Interviewer: The target is a hydrogenase maturation protease from Bacteroidota.

Target sequence: MKNSKTEKGNILLVGIGNSGRRDDGLGWKFTDMARHLGYKEMDCEFRYQLQVEDVLMVCRYDKVVFADASHTAIKEGFEIKPIEPARHYFFSSHMQSPETILYLAKELYNKTPEAYTLAISGHNWGLGTVLSRIAQENLQKAFRFFKYKFVLSNKESAE

Starting minibinder: MSEEEAEERLRKDPQLFWLVYAGIVSGAPPEDIMREAGLTREEYEELAKATFKYAKSLSDEEFNKLMLRGTKEFLESIQ

A model of the two together, with the target as the first chain:
Amino acid sequence: MKNSKTEKGNILLVGIGNSGRRDDGLGWKFTDMARHLGYKEMDCEFRYQLQVEDVLMVCRYDKVVFADASHTAIKEGFEIKPIEPARHYFFSSHMQSPETILYLAKELYNKTPEAYTLAISGHNWGLGTVLSRIAQENLQKAFRFFKYKFVLSNKESAE
Amino acid sequence: MSEEEAEERLRKDPQLFWLVYAGIVSGAPPEDIMREAGLTREEYEELAKATFKYAKSLSDEEFNKLMLRGTKEFLESIQ
């Protein structure tokens, strides 16, 4: 099996949320921080919500991470979980879930990227762009872990 | 156009069904749906009523296949 982690193993990081609603901007803030690392193997995209069109984007990558705020408390302040395609297509007027996007990628294009959600606990959801202090702490913890798992680990494997 | 004719038209043209059903459920303005589907207002009004009845007549499997097909065609059209 060919080692593609450094040459062909592209990673997509999608920051999801509303940066005008304080801690609901966590996904965007995370993704902006990650973008500034300048890691060549990783492309960063920002979305208010996922749309059907995003299936085409997701299909181009070996790995996809969906970063978003969590409205529920998480013990460590964040969590990264692998996710699988949904079992069926939820057709609604509503935003598409990551699992639905993965379902469409699999069913329509026979693409099954390795996928994760990265959820970061938020605490304040009012108008504004400034994260709460607790959300900022969770963001830093999540970012440190992400660099270790997806950036530094990937570079070490390529050596 | 009669209700029966509208339902038959949806049955015979899966892309038309997708455009009308998905358009309404996703909140697209009627004018956009009419333009994309090439419909007069009279046609749209009858198809809009018929589309939910037709969708209810389908099994979950049939409905899912039609939605996947329409979604694929849509994605190919915007590439």

All structures and outcomes here are computed predictions and may differ from real binding.

The first mutant is Y21I, where the binder's Tyr21, in helix 2, rests against the target's Phe91. What happens?

Designer: The substitution is predicted to be harmless, with no real gain, so the starting design remains the reference. Ile21 still meets Phe91, although the binder's Ala22 loses that contact. A nonpolar side chain seems sufficient here, even without a ring.

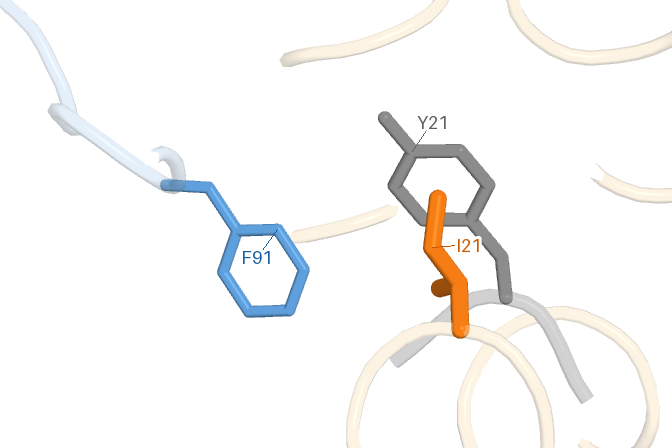
Y21I beside the target's Phe91, with the old side chain gray, the new one orange and target residues blue. Here and below, any dashes link polar atoms that lie close in one sampled model; the text follows the consensus of the predictions, so the two can differ.

Interviewer: In binder helix 5, Leu68 lies against the target's Tyr89, Tyr103 and Leu108. What does L68T do?

Designer: Predicted affinity falls sharply, and the binder has no reliable placement. Threonine is shorter and more polar, so it probably cannot fill this hydrophobic patch.

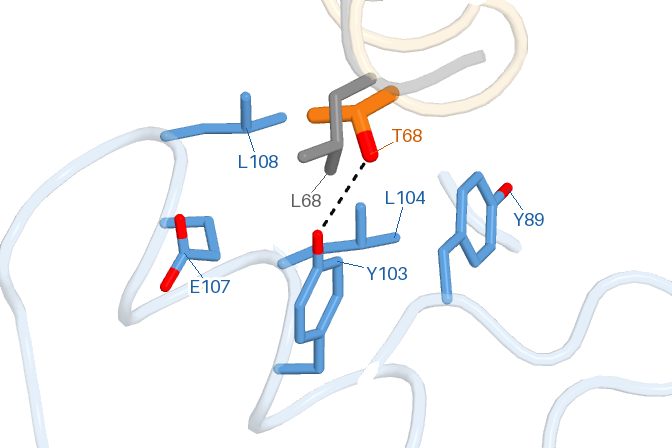
L68T with the target's Tyr89, Tyr103, Leu104, Glu107 and Leu108.

Interviewer: And L68H, putting a ring against those same target residues?

Designer: That is also far inferior by the score, with an uncertain binding position. Histidine has bulk but is flat and polar. Together, these mutants suggest that the patch needs leucine's nonpolar surface and shape.

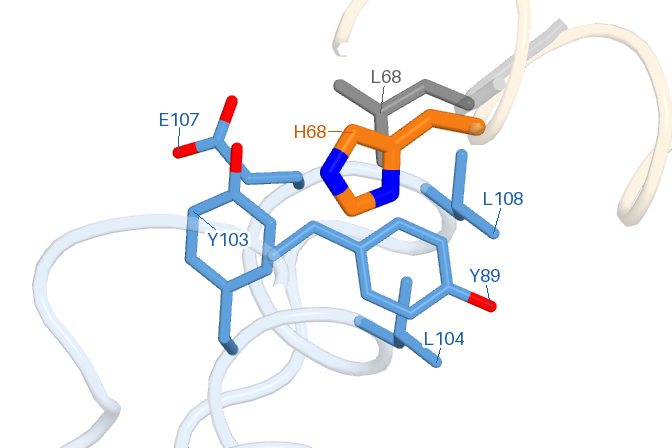
L68H overlaid on the reference pose, with the target's Tyr89, Tyr103 and Leu108 among the residues drawn.

Interviewer: The binder's Lys72, one turn along, touches the target's Leu108. How does K72E fare?

Designer: It is predicted to be very harmful, and no dependable complex emerges. Glutamate shortens the carbon chain available to cover Leu108 and reverses the charge. Either change could matter.

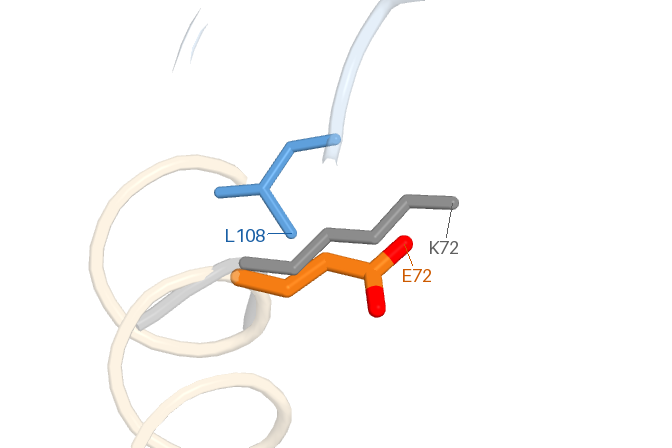
K72E next to the target's Leu108.

Interviewer: L75I rearranges the branching of binder Leu75, which contacts the target's Val52, Val55, Leu56 and Tyr109. What follows?

Designer: Predicted affinity rises, and this becomes the reference. Ile75 sits against target Val52, Glu53 and Leu56. The binder's Trp18 now touches Val52 and hydrogen-bonds to Tyr89, and its Ser26 reaches target Ser92. Meanwhile, binder Val25 eases away from Phe91 and Phe74 from Glu53. The different branching may let both helices settle more favorably.

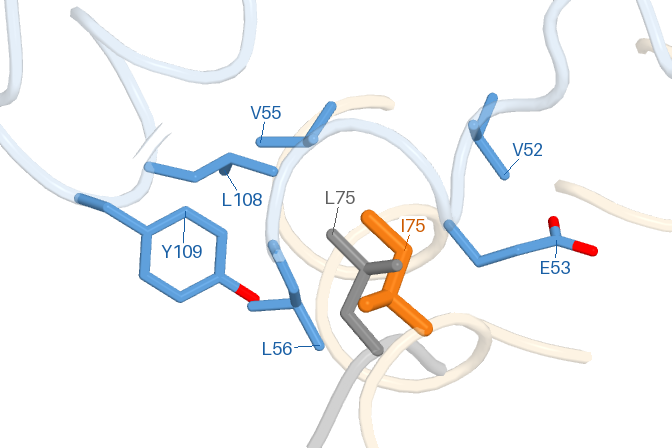
L75I among the target's Val52, Glu53, Val55, Leu56, Leu108 and Tyr109.

Interviewer: Binder Met67, in helix 5, leans on the target's Tyr89 and Phe91. What about M67N?

Designer: Predicted binding is much weaker. Asn67 still touches Tyr89 and hydrogen-bonds to its backbone, but leaves Phe91. The binder's Trp18 trades its Val52 and Tyr89 contacts for Phe91, and Ser26 loses a hydrogen bond to the backbone of target Ser93. The new bond apparently cannot make up for methionine's nonpolar reach.

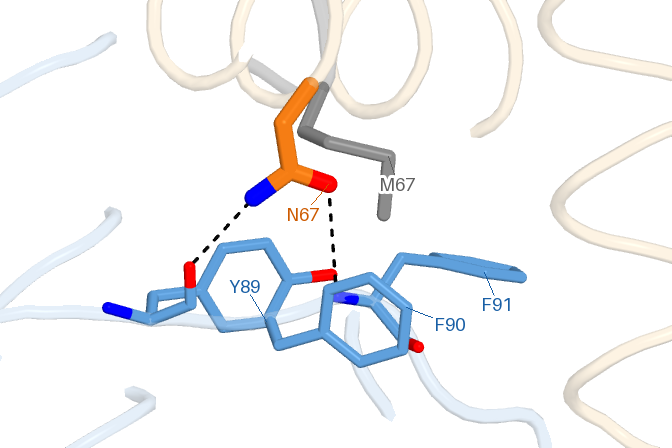
M67N beside the target's Tyr89, Phe90 and Phe91.

Interviewer: F74Y adds a hydroxyl to binder Phe74, which now rests on the target's Val52. Does it matter?

Designer: Predicted affinity hardly moves, and the reference stands. Tyr74 keeps the Val52 contact, although binder Lys72 loses touch with target Tyr109. The shared ring probably does the work.

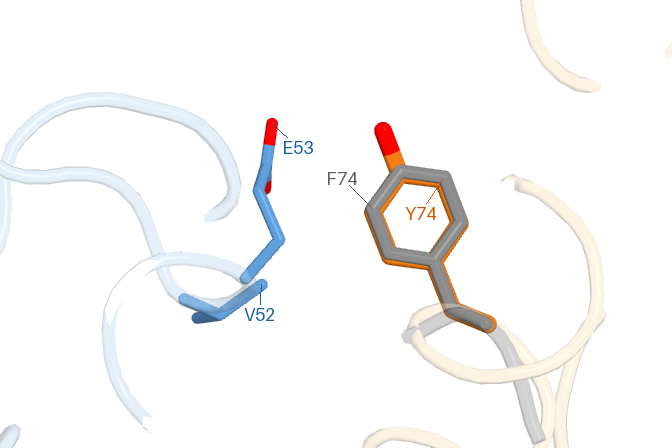
F74Y with the target's Val52 and Glu53.

Interviewer: Next come K72Q, I75F and Q79R together. Binder Lys72 touches target Leu108 and Tyr109, Ile75 touches Val52, Glu53 and Leu56, and the terminal Gln79 touches Leu56. What is the result?

Designer: The combination is predicted to impair binding severely, leaving the binder's position unresolved. Phenylalanine may crowd the site, and glutamine removes lysine's charge, but their effects cannot be separated from each other or from Q79R.

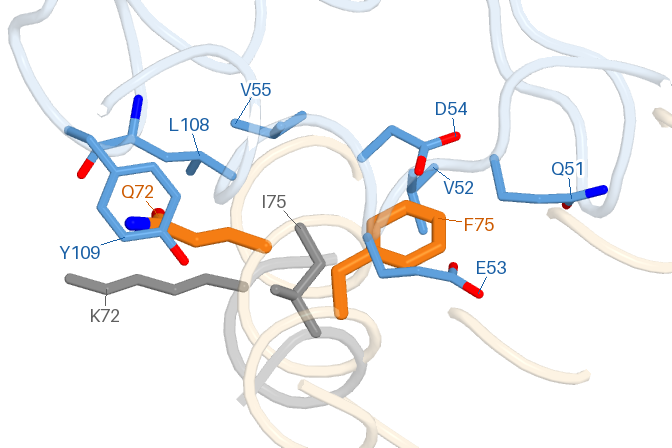
I75F and K72Q overlaid on the reference pose, with target residues including Val52, Glu53, Leu108 and Tyr109.

Interviewer: I78A trims binder Ile78, which meets the target's Glu53 at the end of helix 5. What changes?

Designer: The mutant is about level by the score and is not carried forward. Ala78 still touches Glu53, and binder Phe74 regains that contact. A large side chain appears unnecessary here.

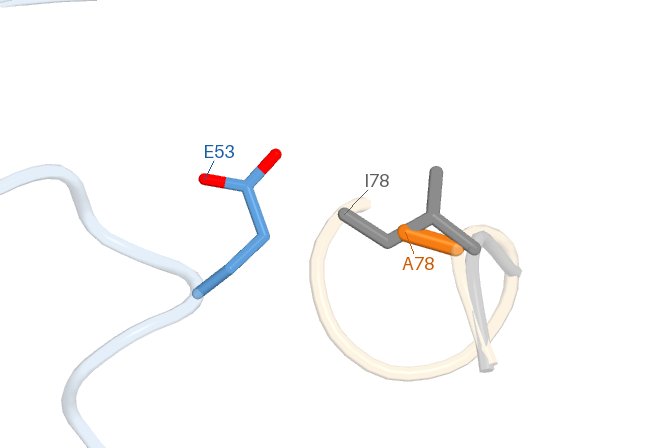
I78A beside the target's Glu53.

Interviewer: Consider A22L, F63R and Q79K. Binder Ala22 only grazes target Phe91, Ser92 and Ser93, while Phe63, in helix 5, lies against Phe91, and Gln79 against Leu56. How do they fare together?

Designer: Predicted affinity drops steeply, with no trustworthy arrangement of the chains. Leucine might be too big beside the target loop, or arginine a poor substitute for an aromatic partner to Phe91. No single substitution can be blamed.

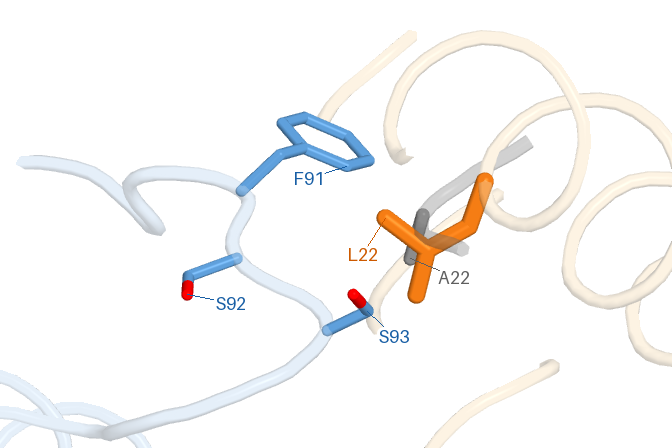
A22L facing the target's Phe91, Ser92 and Ser93.

Interviewer: What about K72E on the current reference, where binder Lys72 touches both Leu108 and Tyr109 of the target?

Designer: Again, predicted binding is far weaker, and the placement is uncertain. Whatever lysine supplies, through length or charge, seems needed with either leucine or isoleucine at binder position 75.

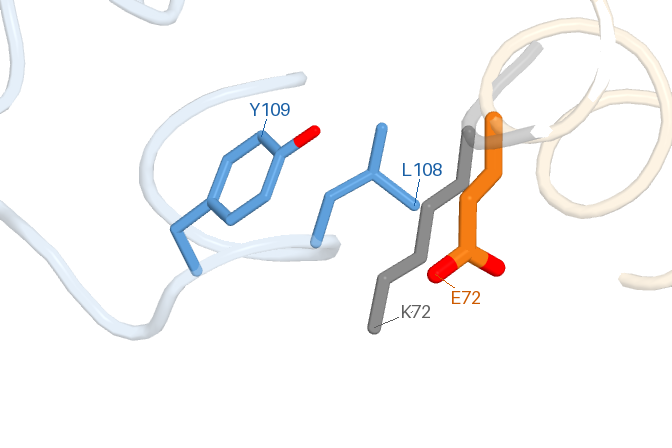
K72E with the target's Leu108 and Tyr109.

Interviewer: Another mutant combines M67L, E76P and I78T. Binder Met67 contacts target Tyr89 and Phe91, Glu76 hydrogen-bonds to Tyr109, and Ile78 touches Glu53. What is predicted?

Designer: It is greatly inferior by the score, without a convincing binding mode. Proline cannot make glutamate's hydrogen bond and tends to disrupt helices, so it is a plausible cause. The other substitutions may contribute too.

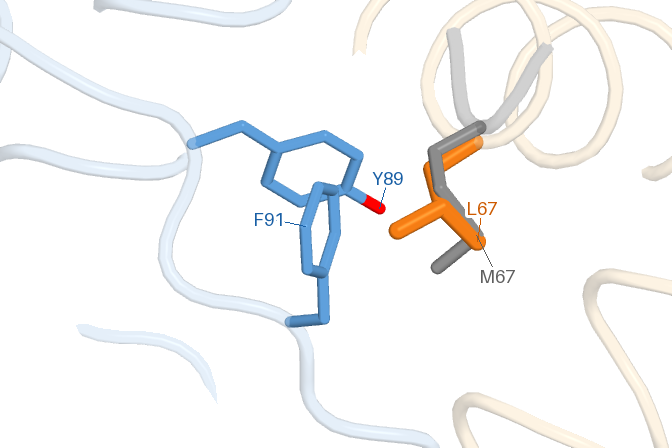
M67L overlaid on the reference pose, beside the target's Tyr89 and Phe91.

Interviewer: Now S26E, L68T and K72R. Binder Ser26, in helix 2, touches target Ser92 and hydrogen-bonds to Ser93. Leu68 contacts Tyr89, Tyr103, Glu107 and Leu108, and Lys72 meets Leu108 and Tyr109. What happens?

Designer: The set is predicted to be very harmful, and the complex is poorly defined. L68T alone had a similar effect on the starting design and could explain this, so we learn little about Glu26 or Arg72.

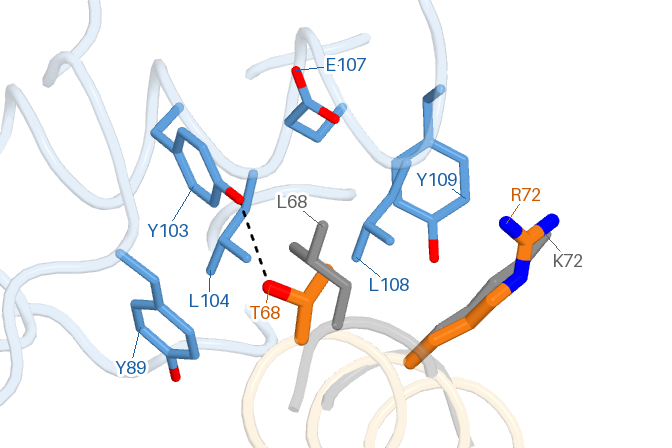
L68T and K72R with target residues including Tyr89, Tyr103, Leu108 and Tyr109.

Interviewer: And A22E, M67Y and L68I? Binder Ala22 skims the target's Phe91 to Ser93, Met67 meets Tyr89 and Phe91, and Leu68 meets Tyr89, Tyr103, Glu107 and Leu108.

Designer: Predicted affinity falls a long way, with no reliable docking position. The mutant puts a charge beside the target loop and reshapes neighboring hydrophobic contacts. Any of these changes could be responsible.

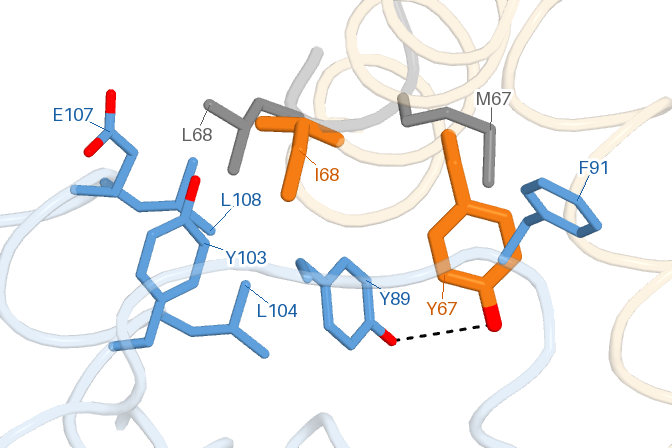
L68I and M67Y with target residues including Tyr89, Phe91, Tyr103 and Leu108.

Interviewer: Binder Asn64, in helix 5, hydrogen-bonds to the target's Tyr103. What does N64L do?

Designer: It is predicted to improve binding and joins L75I in the reference. Leu64 lies against target Tyr89. Binder Thr71 gains Leu108 and gives up Val52, while Leu68 leaves Tyr103. Covering the Tyr89 ring is probably worth more than the hydrogen bond, which water can also supply.

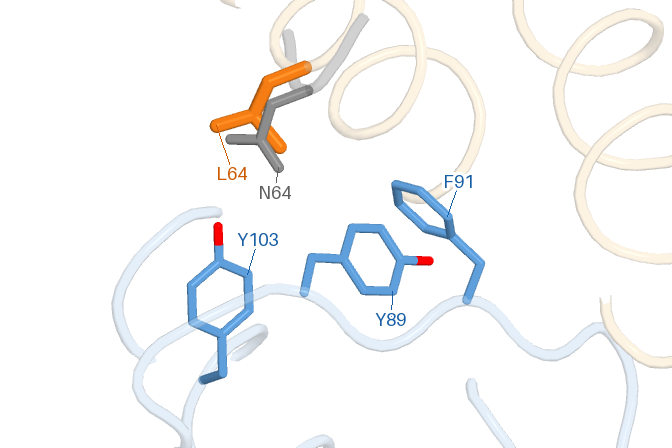
N64L near the target's Tyr89, Phe91 and Tyr103.

Interviewer: Y21F, G23N and V25I are all in binder helix 2. Tyr21 rests on target Phe91, Gly23 just brushes Ser93, and Val25 has only slight contact with Phe91. What is the outcome?

Designer: Predicted binding is much weaker, and the binder cannot be placed with confidence. Since position 21 tolerated isoleucine earlier, added bulk at 23 or 25 is the likelier cause, though neither is isolated.

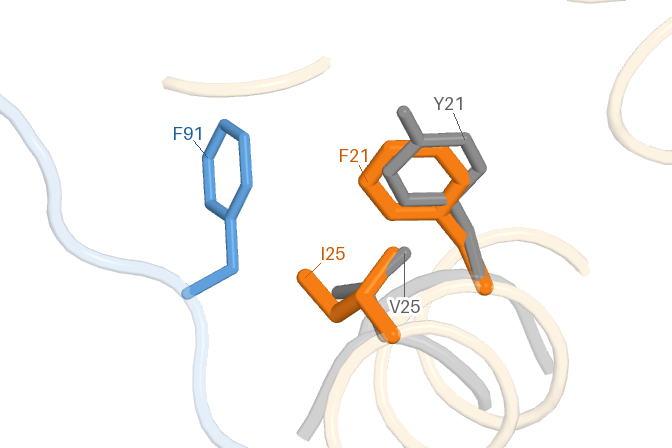
V25I and Y21F overlaid on the reference pose, beside the target's Phe91.

Interviewer: K72M keeps a long side chain where binder Lys72 contacts the target's Leu108 and Tyr109. How does it compare?

Designer: It is far inferior by the score, with no well-defined complex. Length and nonpolar surface alone appear insufficient. Alongside K72E, this suggests that the positive charge matters, although lysine's contacts show no salt bridge to explain it.

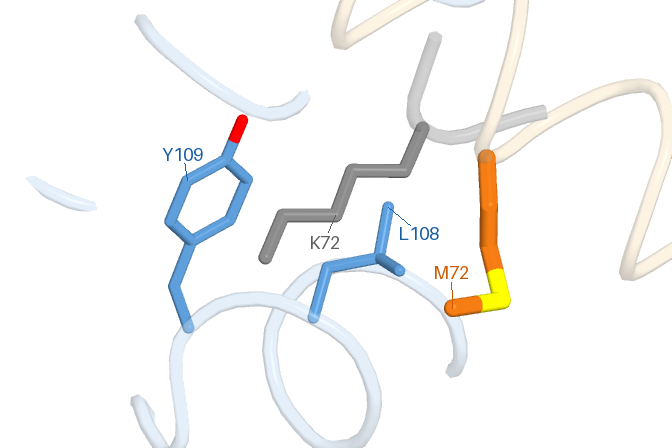
K72M against the target's Leu108 and Tyr109.

Interviewer: F17L, A22S and I24V also lie in binder helix 2. Phe17 and Ile24 make no consistent target contact, while Ala22 now touches target Ser92 and Ser93. What happens?

Designer: The combination is predicted to be helpful and becomes the reference. Ser22 touches Phe91 as well as both serines, while Leu17 and Val24 still have no lasting target contact. A small polar residue may suit this loop, or the other substitutions may adjust the helix's packing. The credit belongs to the set.

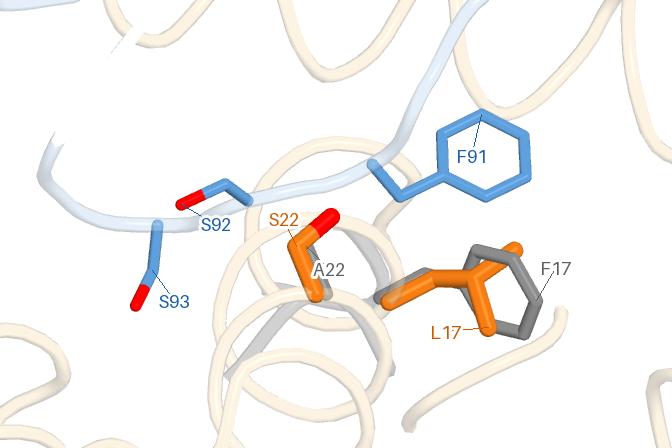
A22S and F17L, with the target's Phe91, Ser92 and Ser93.

Interviewer: Which design is best overall?

Designer: That one, carrying F17L, A22S, I24V, N64L and L75I. Its predicted binding is much stronger than the starting design's, and its interface is modelled with confidence.

Final minibinder: MSEEEAEERLRKDPQLLWLVYSGVVSGAPPEDIMREAGLTREEYEELAKATFKYAKSLSDEEFLKLMLRGTKEFIESIQ

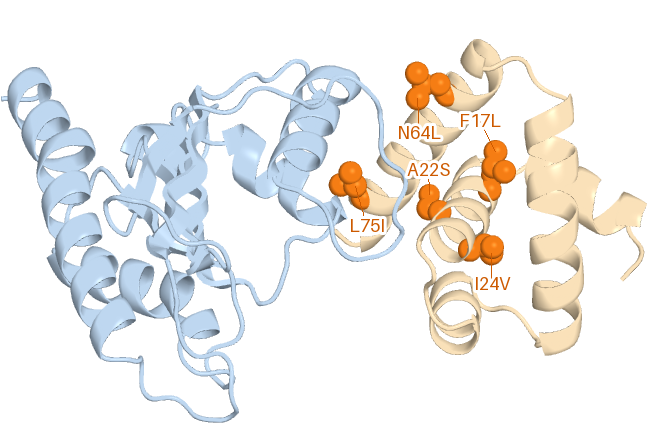
The final complex, with the target pale blue, the binder pale orange and side chains that differ from the start as orange spheres.

Interviewer: What does this target want from a binder?

Designer: The predictions favor nonpolar cover for the target's Tyr89 and Phe91, supplied by binder Phe63, Leu64, Met67 and Leu68, plus tyrosine or isoleucine at 21. Binder Trp18 and Thr71 add hydrogen bonds to Tyr89, and small residues at 22 and 26 lie along the target's Ser92 and Ser93.

Against the target's helices, they favor binder Leu68 and Lys72 at Leu108, with Glu76 hydrogen-bonding to Tyr109. Isoleucine is preferred to leucine at 75, facing Val52 and Leu56. Position 74 accepts phenylalanine or tyrosine, and 78 tolerates alanine.

The clearest things to avoid, by these predictions, are polar replacements for binder Met67 or Leu68, and acidic or neutral replacements for Lys72. Extra bulk at 22, 23, 25 or 75 and proline at 76 also look risky, but that evidence comes only from combined substitutions.